The target was an HPt (histidine phosphotransfer) domain-containing protein from Aeromonas, or possibly one domain of it, and the binder was a nanobody.

Target sequence: MYMKEDVILFLTELKIKTDEFDSIINNGIKKNAGNPDTEIQSLIASLDDVKNAIFNANAIISSILIKYSENDLSAIVGIDDEINNLTRFEEVIHKMKGPLVAIFNN

Starting nanobody: QVQLQESGGGLVQPGGSLRLSCAASGFTISSYSMRWYRQAPGEEREFVAFILSESGRTNYADSVKGRFTISRDNGKNTLYLQMNSLKPEDTAVYFCVASRGPKPSSWGQGTQVTVSS

This is the structural model for those sequences.
Amino acid sequence: MYMKEDVILFLTELKIKTDEFDSIINNGIKKNAGNPDTEIQSLIASLDDVKNAIFNANAIISSILIKYSENDLSAIVGIDDEINNLTRFEEVIHKMKGPLVAIFNN
Amino acid sequence: QVQLQESGGGLVQPGGSLRLSCAASGFTISSYSMRWYRQAPGEEREFVAFILSESGRTNYADSVKGRFTISRDNGKNTLYLQMNSLKPEDTAVYFCVASRGPKPSSWGQGTQVTVSS
């Protein structure tokens, strides 16, 4: 279904986006350390799951990029499902970024 | 309608320069990862450069690194490719591409670049 070059470019772009999003989360947590607002504390606690999702996404991206350097796209079992999952992940981080920055800075 | 229109191609001598433009309508280019591709006669399309929608980070094919610069002007909704130190191997039709997912979302019609003495 997907062309190899398109997938490589998408994953390259996504890796940059996930690193930027991880930095936003880490900086926001630091900025709000000791903030007594219980809603902010609850948000920070919930971001552990998001950080785990970022770590897992990065591992999957790296695995696919390594396999591409060694193999044709068709040789990667479940590749279409993984690309679809990463596409949904990109959509989620895109929608979360603005609101999250706003919350951390106010 | 979403449209991408390339311009600025032409005939140029080796070592020369060109600046390609890609005017976008129907969408905001800052919302997309924007790419340049090229295709020489009888060849498959190849990636040239991209610029990311949010950070503005750029990346280049090894064959053009150091010679080409991708940029955008969000106020004019226009993507650019500055091509310096042109070589006969750069001869191709150049395409502007908007992408958000693993498949390109929109392609321009292309502009011909010919590098020949």
């Amino acid at each position: 279904m997907y062309m190899k070059e398109d997938v490589i470019l998408f994953l390259t772009e996504l890796k940059i986006k996930t690193d930027e999003f991880d930095s936003i989360i880490n900086n926001g947590i630091k900025k709000n350390a000791g903030n007594p607002d219980t809603e902010i504390q609850s948000l920070i606690a919930s971001l552990d799951d998001v950080k785990n999702a970022i770590f897992n996404a990065n591992a999957i991206i790296s695995s696919i990029l390594i396999k591409y350097s060694e193999n044709d796209l068709s040789a990667i079992v479940g590749i279409d499902d993984e690309i679809n999952n990463l596409t949904r992940f990109e959509e989620v981080i895109h929608k979360m970024k603005g609101p999250l920055v706003a919350i951390f800075n106010n | 309608q979403v449209q991408l229109q390339e311009s600025g191609g032409g005939l140029v001598q080796p070592g020369g320069s060109l600046r390609l433009s890609c005017a976008a309508s129907g969408f905001t280019i800052s919302s997309y990862s924007m790419r340049w591709y090229r295709q020489a006669p009888g060849e498959e399309r190849e990636f040239v450069a991209f610029i990311l929608s949010e950070s503005g980070r750029t990346n280049y094919a090894d064959s053009v690194k150091g010679r080409f610069t991708i940029s955008r002007d969000n106020g004019k909704n226009t993507l650019y490719l500055q091509m310096n130190s042109l070589k006969p191997e750069d001869t191709a039709v150049y395409f502007c591409v908007a992408s958000r997912g693993p498949k390109p979302s929109s392609w321009g019609q292309g502009t011909q670049v010919t590098v020949s003495s």

The site was largely helical and rich in acid. Target residues E5, D6, E13, E20 and E90 lay among nonpolar L9, F10, I16 and I83, with Y2, T12, K17, T87 and H94 also part of the surface. Numbering here is sequential along each chain and follows no antibody scheme. All structures and effects of replacements were inferred from computational predictions, and none was measured. The starting nanobody served as the first running best.

In round 1, R57→H + P104→D came out behind the running best in the prediction. In CDR2, R57 had lain against target I16 and formed a salt bridge with E20, while P104 in CDR3 had touched target D6. The variant could not be placed reliably, but an aspartate near D6 may have introduced repulsion.

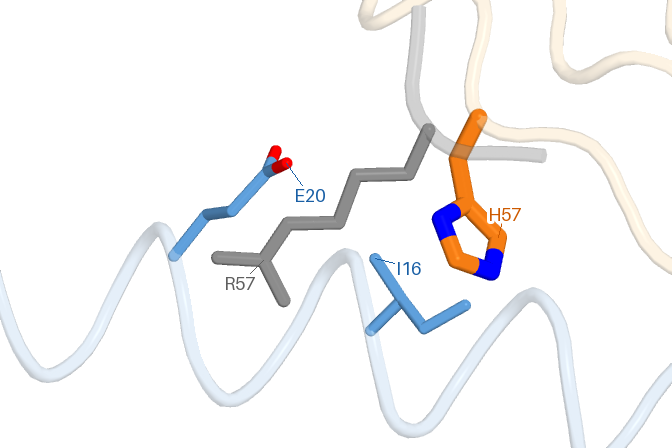
R57→H near target I16 and E20, with the old side chain gray, the new one orange and target residues blue. Each close-up shows one of several predicted models, with close polar atoms joined by dashes; the description keeps to bonds found in a majority of the models.

Round 2 tested S33→E + R35→S in CDR1, and predicted binding was weaker. Both original residues had engaged target E13, S33 through a hydrogen bond and R35 through a salt bridge, and R35 had also rested on target L9. No dependable pose emerged. Adding a long acid while shrinking the neighbor that covered L9 may have been a poor combination.

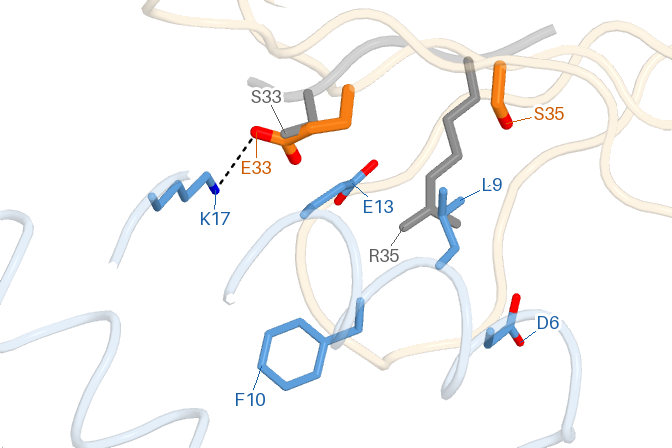
S33→E + R35→S beside target L9, E13 and K17.

The replacements of round 3, E54→Q + S55→R + G101→I, were expected to reduce affinity. E54 had bonded to target H94 and K97, S55 had hydrogen-bonded to E20, and G101 had grazed F10. The new arrangement was uncertain. Glutamine could not keep the salt bridge to K97, and the other two positions may have lacked room for larger residues.

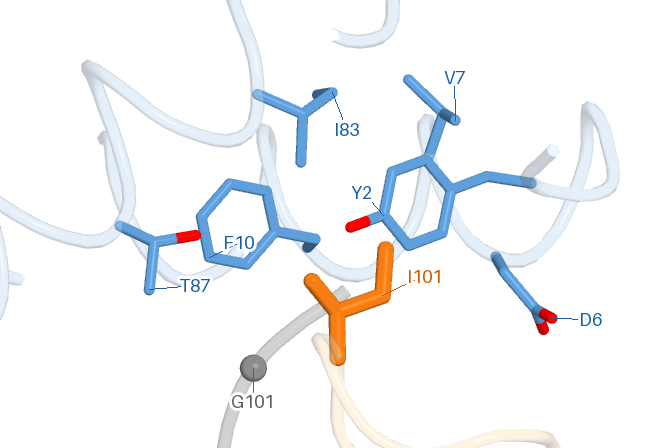
G101→I among target Y2, F10, I83 and T87.

In round 4, R100→K + P102→L was predicted to diminish binding. These CDR3 residues had met separate patches: R100 hydrogen-bonded to target H94, and P102 nestled among Y2, F10, I83 and T87. The model gave no trustworthy placement. Lysine keeps the charge and leucine the nonpolar character, so arginine's hydrogen-bonding geometry or proline's rigid ring may have mattered.

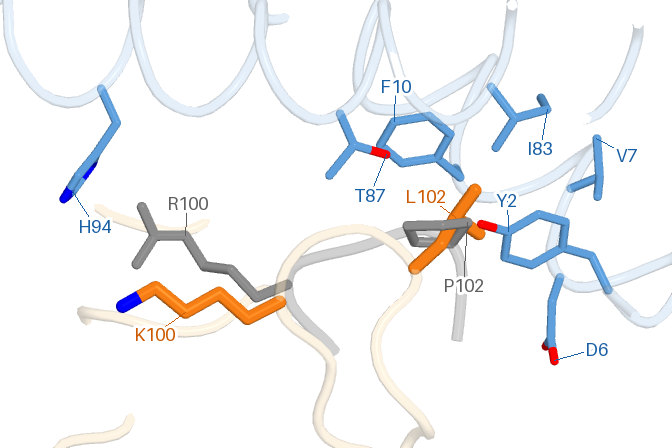
R100→K + P102→L with target Y2, F10, I83, T87 and H94.

Round 5 brought S33→D + R35→V + S99→Y, which came out ahead in the prediction. S99 had made no steady contact, whereas Y99 hydrogen-bonded to target D6 and lay against D6 and L9. D33 traded serine's hydrogen bond for a salt bridge to target K17, although it sat near the like charges of E13 and E90. V35 gave up the bridge to E13 but still covered L9. Elsewhere in the binder, framework R45 gained bridges to target E5 and D6, and R100 stopped packing against H94. The gains plausibly outweighed the losses, though no single replacement could be credited. All three entered the running best.

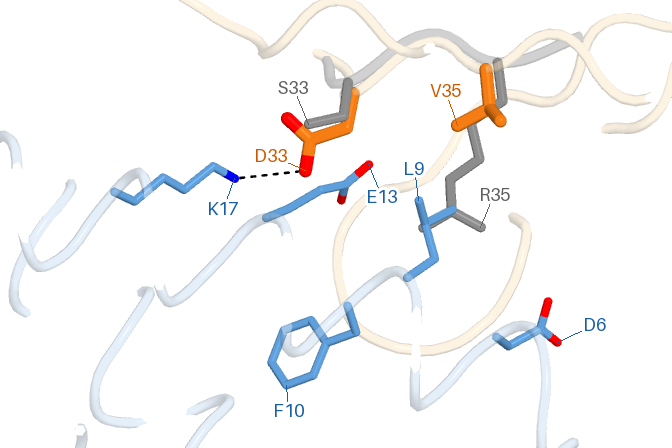
S33→D + R35→V near target D6, L9, E13 and K17.

With E54→H + R57→L + P102→F in round 6, predicted binding was much weaker, and the pose was unresolved. Neither histidine nor leucine was likely to preserve the salt bridges from E54 to target K97 and from R57 to target E20. Phenylalanine may also have been too large for the space that P102 occupied beside target F10 and I83.

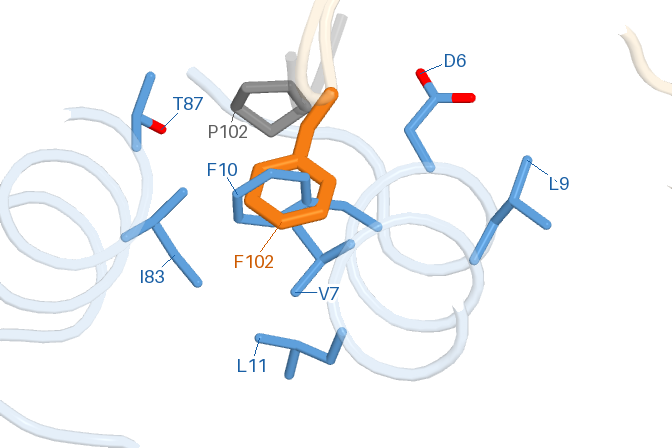
P102→F laid onto the earlier design's pose, near target F10, I83 and T87.

In round 7, F50→K + E54→Y fell far behind in the prediction. The F50 ring in CDR2 had spanned target L9, T12, E13 and I16, and E54 had held H94 and K97. With no credible pose to inspect, one possible explanation was that a flexible, charged lysine covered the partly nonpolar patch poorly, despite the acid nearby.

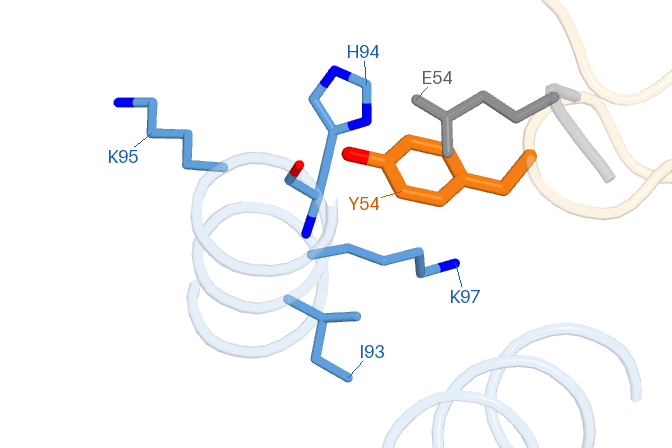
E54→Y laid onto the earlier design's pose, beside target H94 and K97.

Round 8 combined D33→G + F50→V + S55→A, which was expected to reduce affinity sharply. Every side chain became smaller, and the binder's position was left in doubt. Glycine could not bridge to target K17, and valine offered much less surface to the patch from L9 to I16. S55 had only brushed target E20 in the running best.

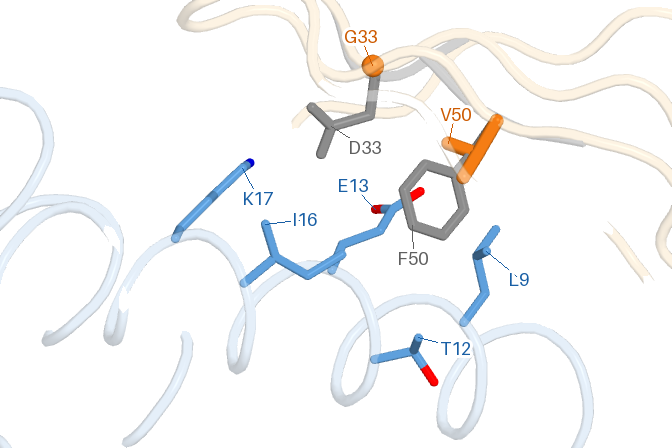
D33→G + F50→V laid onto the earlier design's pose, with target L9, T12, E13, I16 and K17.

S55→Q + G101→L, in round 9, was predicted to diminish binding greatly. The original residues had made only glancing contact with target E20 and F10, respectively, and the variant had no reliable pose, so contacts did not explain the loss. Small residues may have been needed for clearance or loop shape, since glycine allows backbone angles that leucine disfavors.

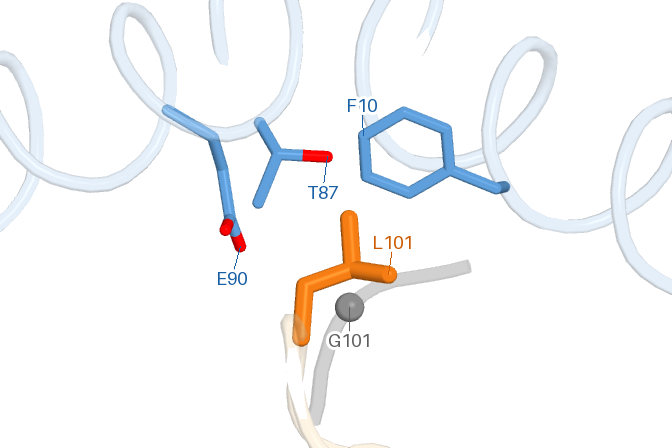
G101→L laid onto the earlier design's pose, near target F10, T87 and E90.

Round 10 tried L52→F + Y99→F, and predicted binding was far weaker. L52 in CDR2 had fitted against target E13, I16 and K17, while Y99 had hydrogen-bonded to D6. The complex could not be modelled with confidence. A rigid ring at 52 may have crowded the helix, and F99 lacked tyrosine's hydroxyl, but the two effects could not be separated.

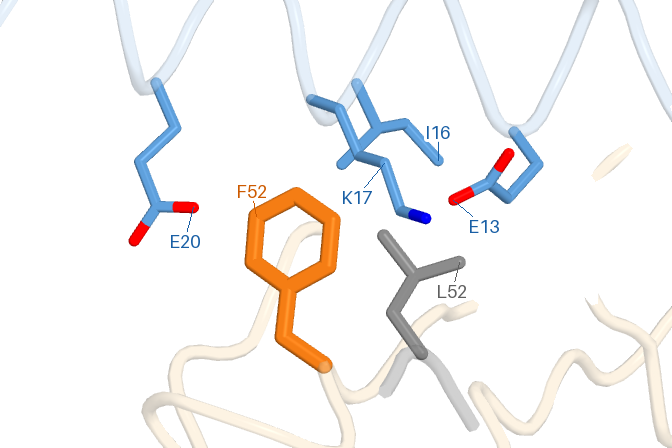
L52→F beside target E13, I16, K17 and E20.

In round 11, L52→I + R57→F was expected to enhance affinity. I52 met the same target residues as leucine had, E13, I16 and K17. F57 stayed against I16 without the salt bridge to E20, and the binder's framework F47 lost contact with target L9. A better nonpolar fit around I16 was a possible cause, although the contacts showed no clear gain. The bridge to E20 was evidently dispensable here, and both replacements were carried forward.

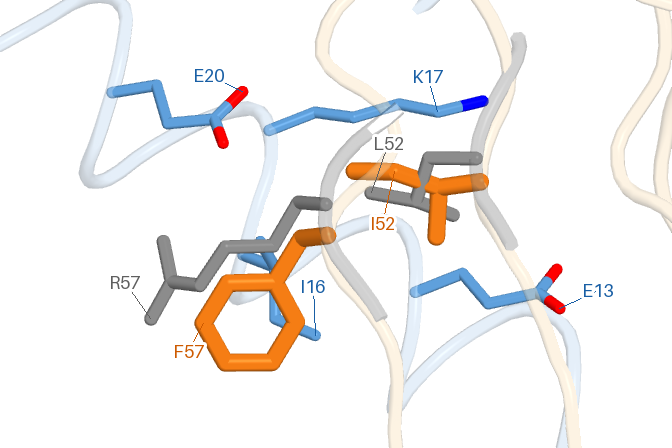
L52→I + R57→F around target E13, I16, K17 and E20.

F50→L + G101→A came out behind in the prediction for round 12. L50 only skimmed target T12, E13 and I16 and no longer reached L9, while A101 made no steady contact. The binder shifted, bringing its framework Y37 to target E5 and L9 and its E44 to target K4. It lost the bonds from D33 to target K17, S55 to E20 and Y99 to D6. The new framework contacts apparently did not compensate for the disrupted loop contacts.

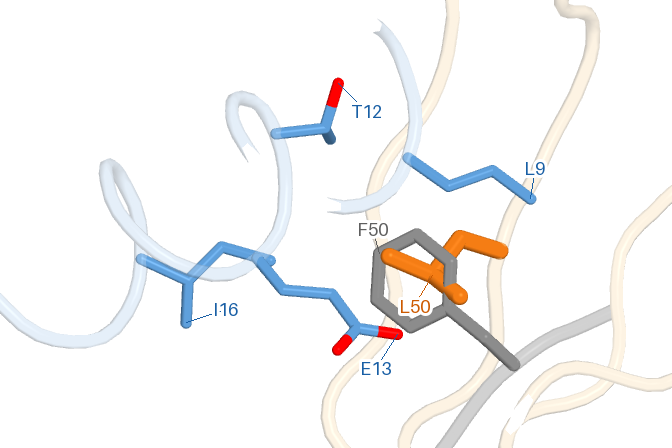
F50→L facing target L9, T12, E13 and I16.

For round 13, V35→I + F50→M + F57→K, predicted binding was much weaker. V35 and F50 had shared target L9, and F50 and F57 had shared I16. No convincing pose was obtained. Exchanging both rings for flexible chains may have loosened the cover over these nonpolar residues.

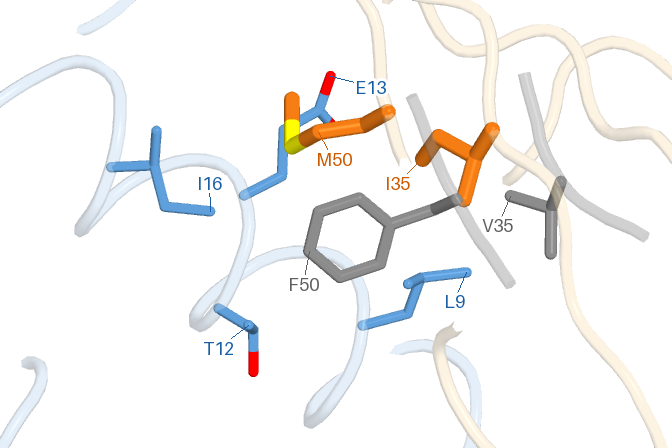
V35→I + F50→M with target L9, T12, E13 and I16.

Round 14, V35→Q + Y99→V, was expected to reduce affinity substantially. Both original side chains had touched target L9, and Y99 had also bonded to D6. Although the new geometry was undetermined, valine could supply neither the reach nor the polar group of tyrosine, which may have contributed.

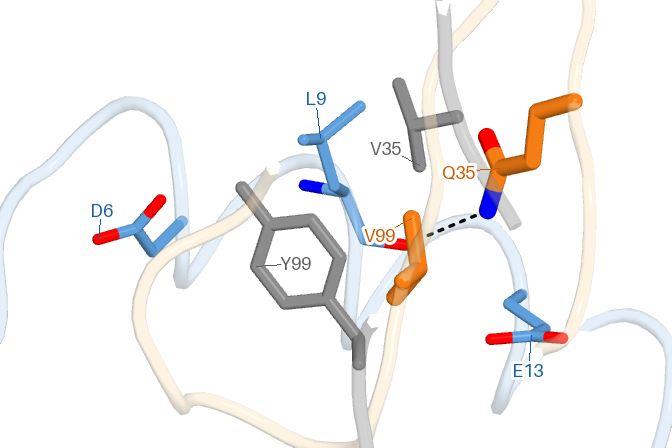
Y99→V + V35→Q near target D6, L9 and E13.

In round 15, I52→Y + P102→W + P104→K finished far behind in the prediction, without a well-defined pose. Large rings replaced compact residues at two patches, one around target I16 and the other around F10 and I83, so crowding was a plausible cause. P104 had scarcely touched target D6, and any attraction between that acid and the new lysine did not rescue the combination.

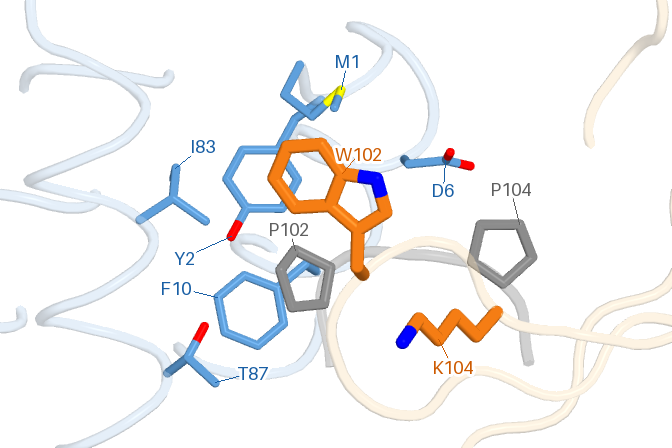
P102→W + P104→K laid onto the earlier design's pose, near target Y2, D6, F10, I83 and T87.

F50→Y + Y99→H left predicted binding about unchanged in round 16. Y50 kept contact with target L9, E13 and I16, though not T12. H99 hydrogen-bonded to target E13 in place of tyrosine's contacts with D6 and L9. The binder's F47 regained L9, its R45 lost the bridge to E5, and its D33 came close to target E90. Keeping a ring at 50 and a polar ring at 99 seemed to allow an even trade, and the running best was retained.

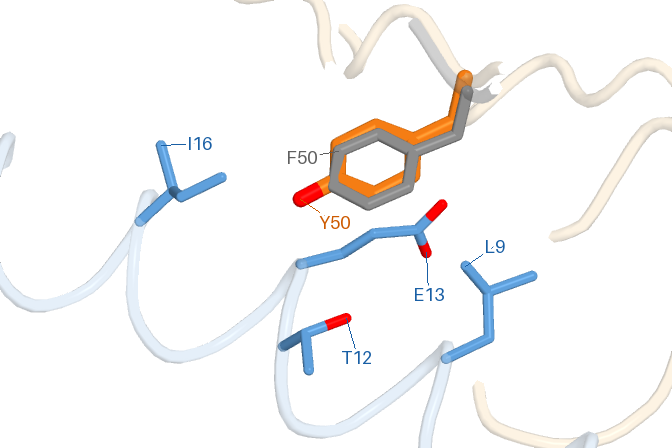
F50→Y against target L9, T12, E13 and I16.

In round 17, V35→R + F57→T was predicted to boost binding. The restored R35 still covered target L9 and now formed salt bridges with both D6 and E13. T57 kept contact with target I16 and added a hydrogen bond to E20. In the framework, Y37 gained a hydrogen bond to target D6 and F47 a backbone hydrogen bond to E5. Against this, R45 lost its bridge to E5, Y99 left L9, and D33 approached target E90. Each new side chain paired nonpolar contact with a bond to an acid, which probably suited this mixed surface. Both joined the running best.

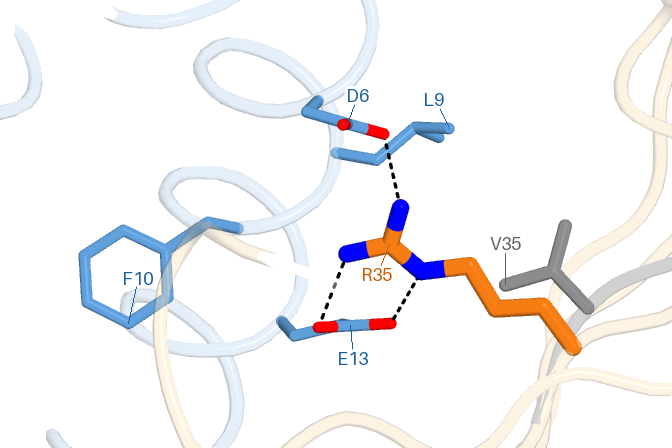
V35→R beside target D6, L9, F10 and E13.

Round 18 tested D33→S + I52→L + P104→R, and predicted binding was far weaker. D33 had bridged to target K17, I52 had lain against E13, I16 and K17, and P104 had been at the fringe of D6. The variant's placement was unreliable. Two replacements merely restored starting residues, so the loss could have reflected the missing bridge, a changed fit at 52, or the removal of a proline that shaped CDR3.

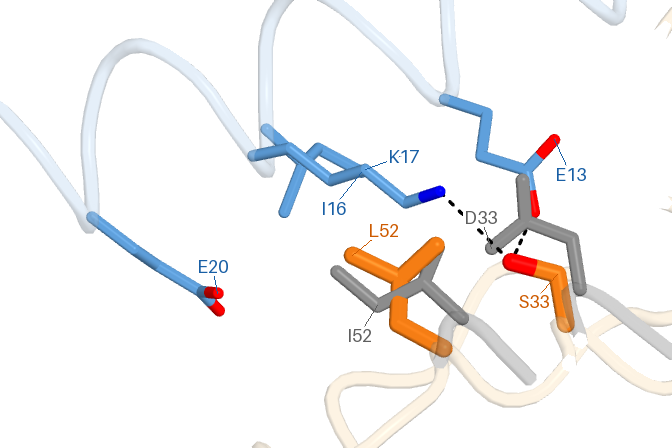
D33→S + I52→L near target E13, I16, K17 and E20.

The best design overall was that of round 17, which differed from the start by S33→D + L52→I + R57→T + S99→Y. It came out far ahead of the start in the prediction, with a moderately confident interface.

Final nanobody: QVQLQESGGGLVQPGGSLRLSCAASGFTISSYDMRWYRQAPGEEREFVAFIISESGTTNYADSVKGRFTISRDNGKNTLYLQMNSLKPEDTAVYFCVAYRGPKPSSWGQGTQVTVSS

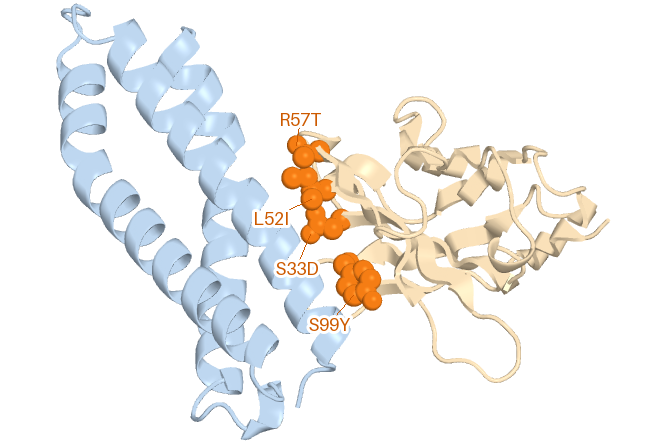
The whole final complex, with the target pale blue, the binder pale orange and the side chains that differ from the start as orange spheres.

For this target, the predictions favored covering the nonpolar helix face while bonding to the charges around it. The binder's F50 spanned target L9 to I16, and only tyrosine replaced it without a predicted loss. Beside it, I52 supplied a compact aliphatic side chain, and T57 touched I16 while sharing E20 with S55. R35 bridged target D6 and E13, D33 paired with K17 despite the neighboring acids, and Y99 offered a polar ring to D6. Framework Y37 and F47 added contacts at target E5, D6 and L9. In CDR3, P102 sat among target Y2, F10, I83 and T87, K103 touched Y2, and R100 reached E90 and H94, albeit near the like charge of K17.

The predictions disfavored variants with nonaromatic residues at binder position 50, rings at 52, residues lacking a polar group at 99, or larger side chains at 55, 101 and 102. Variants that replaced E54 or P104 also fell behind, although neither residue was a steady contact in the final model. Because every round changed several residues together, these preferences were more secure for the combinations than for any one position.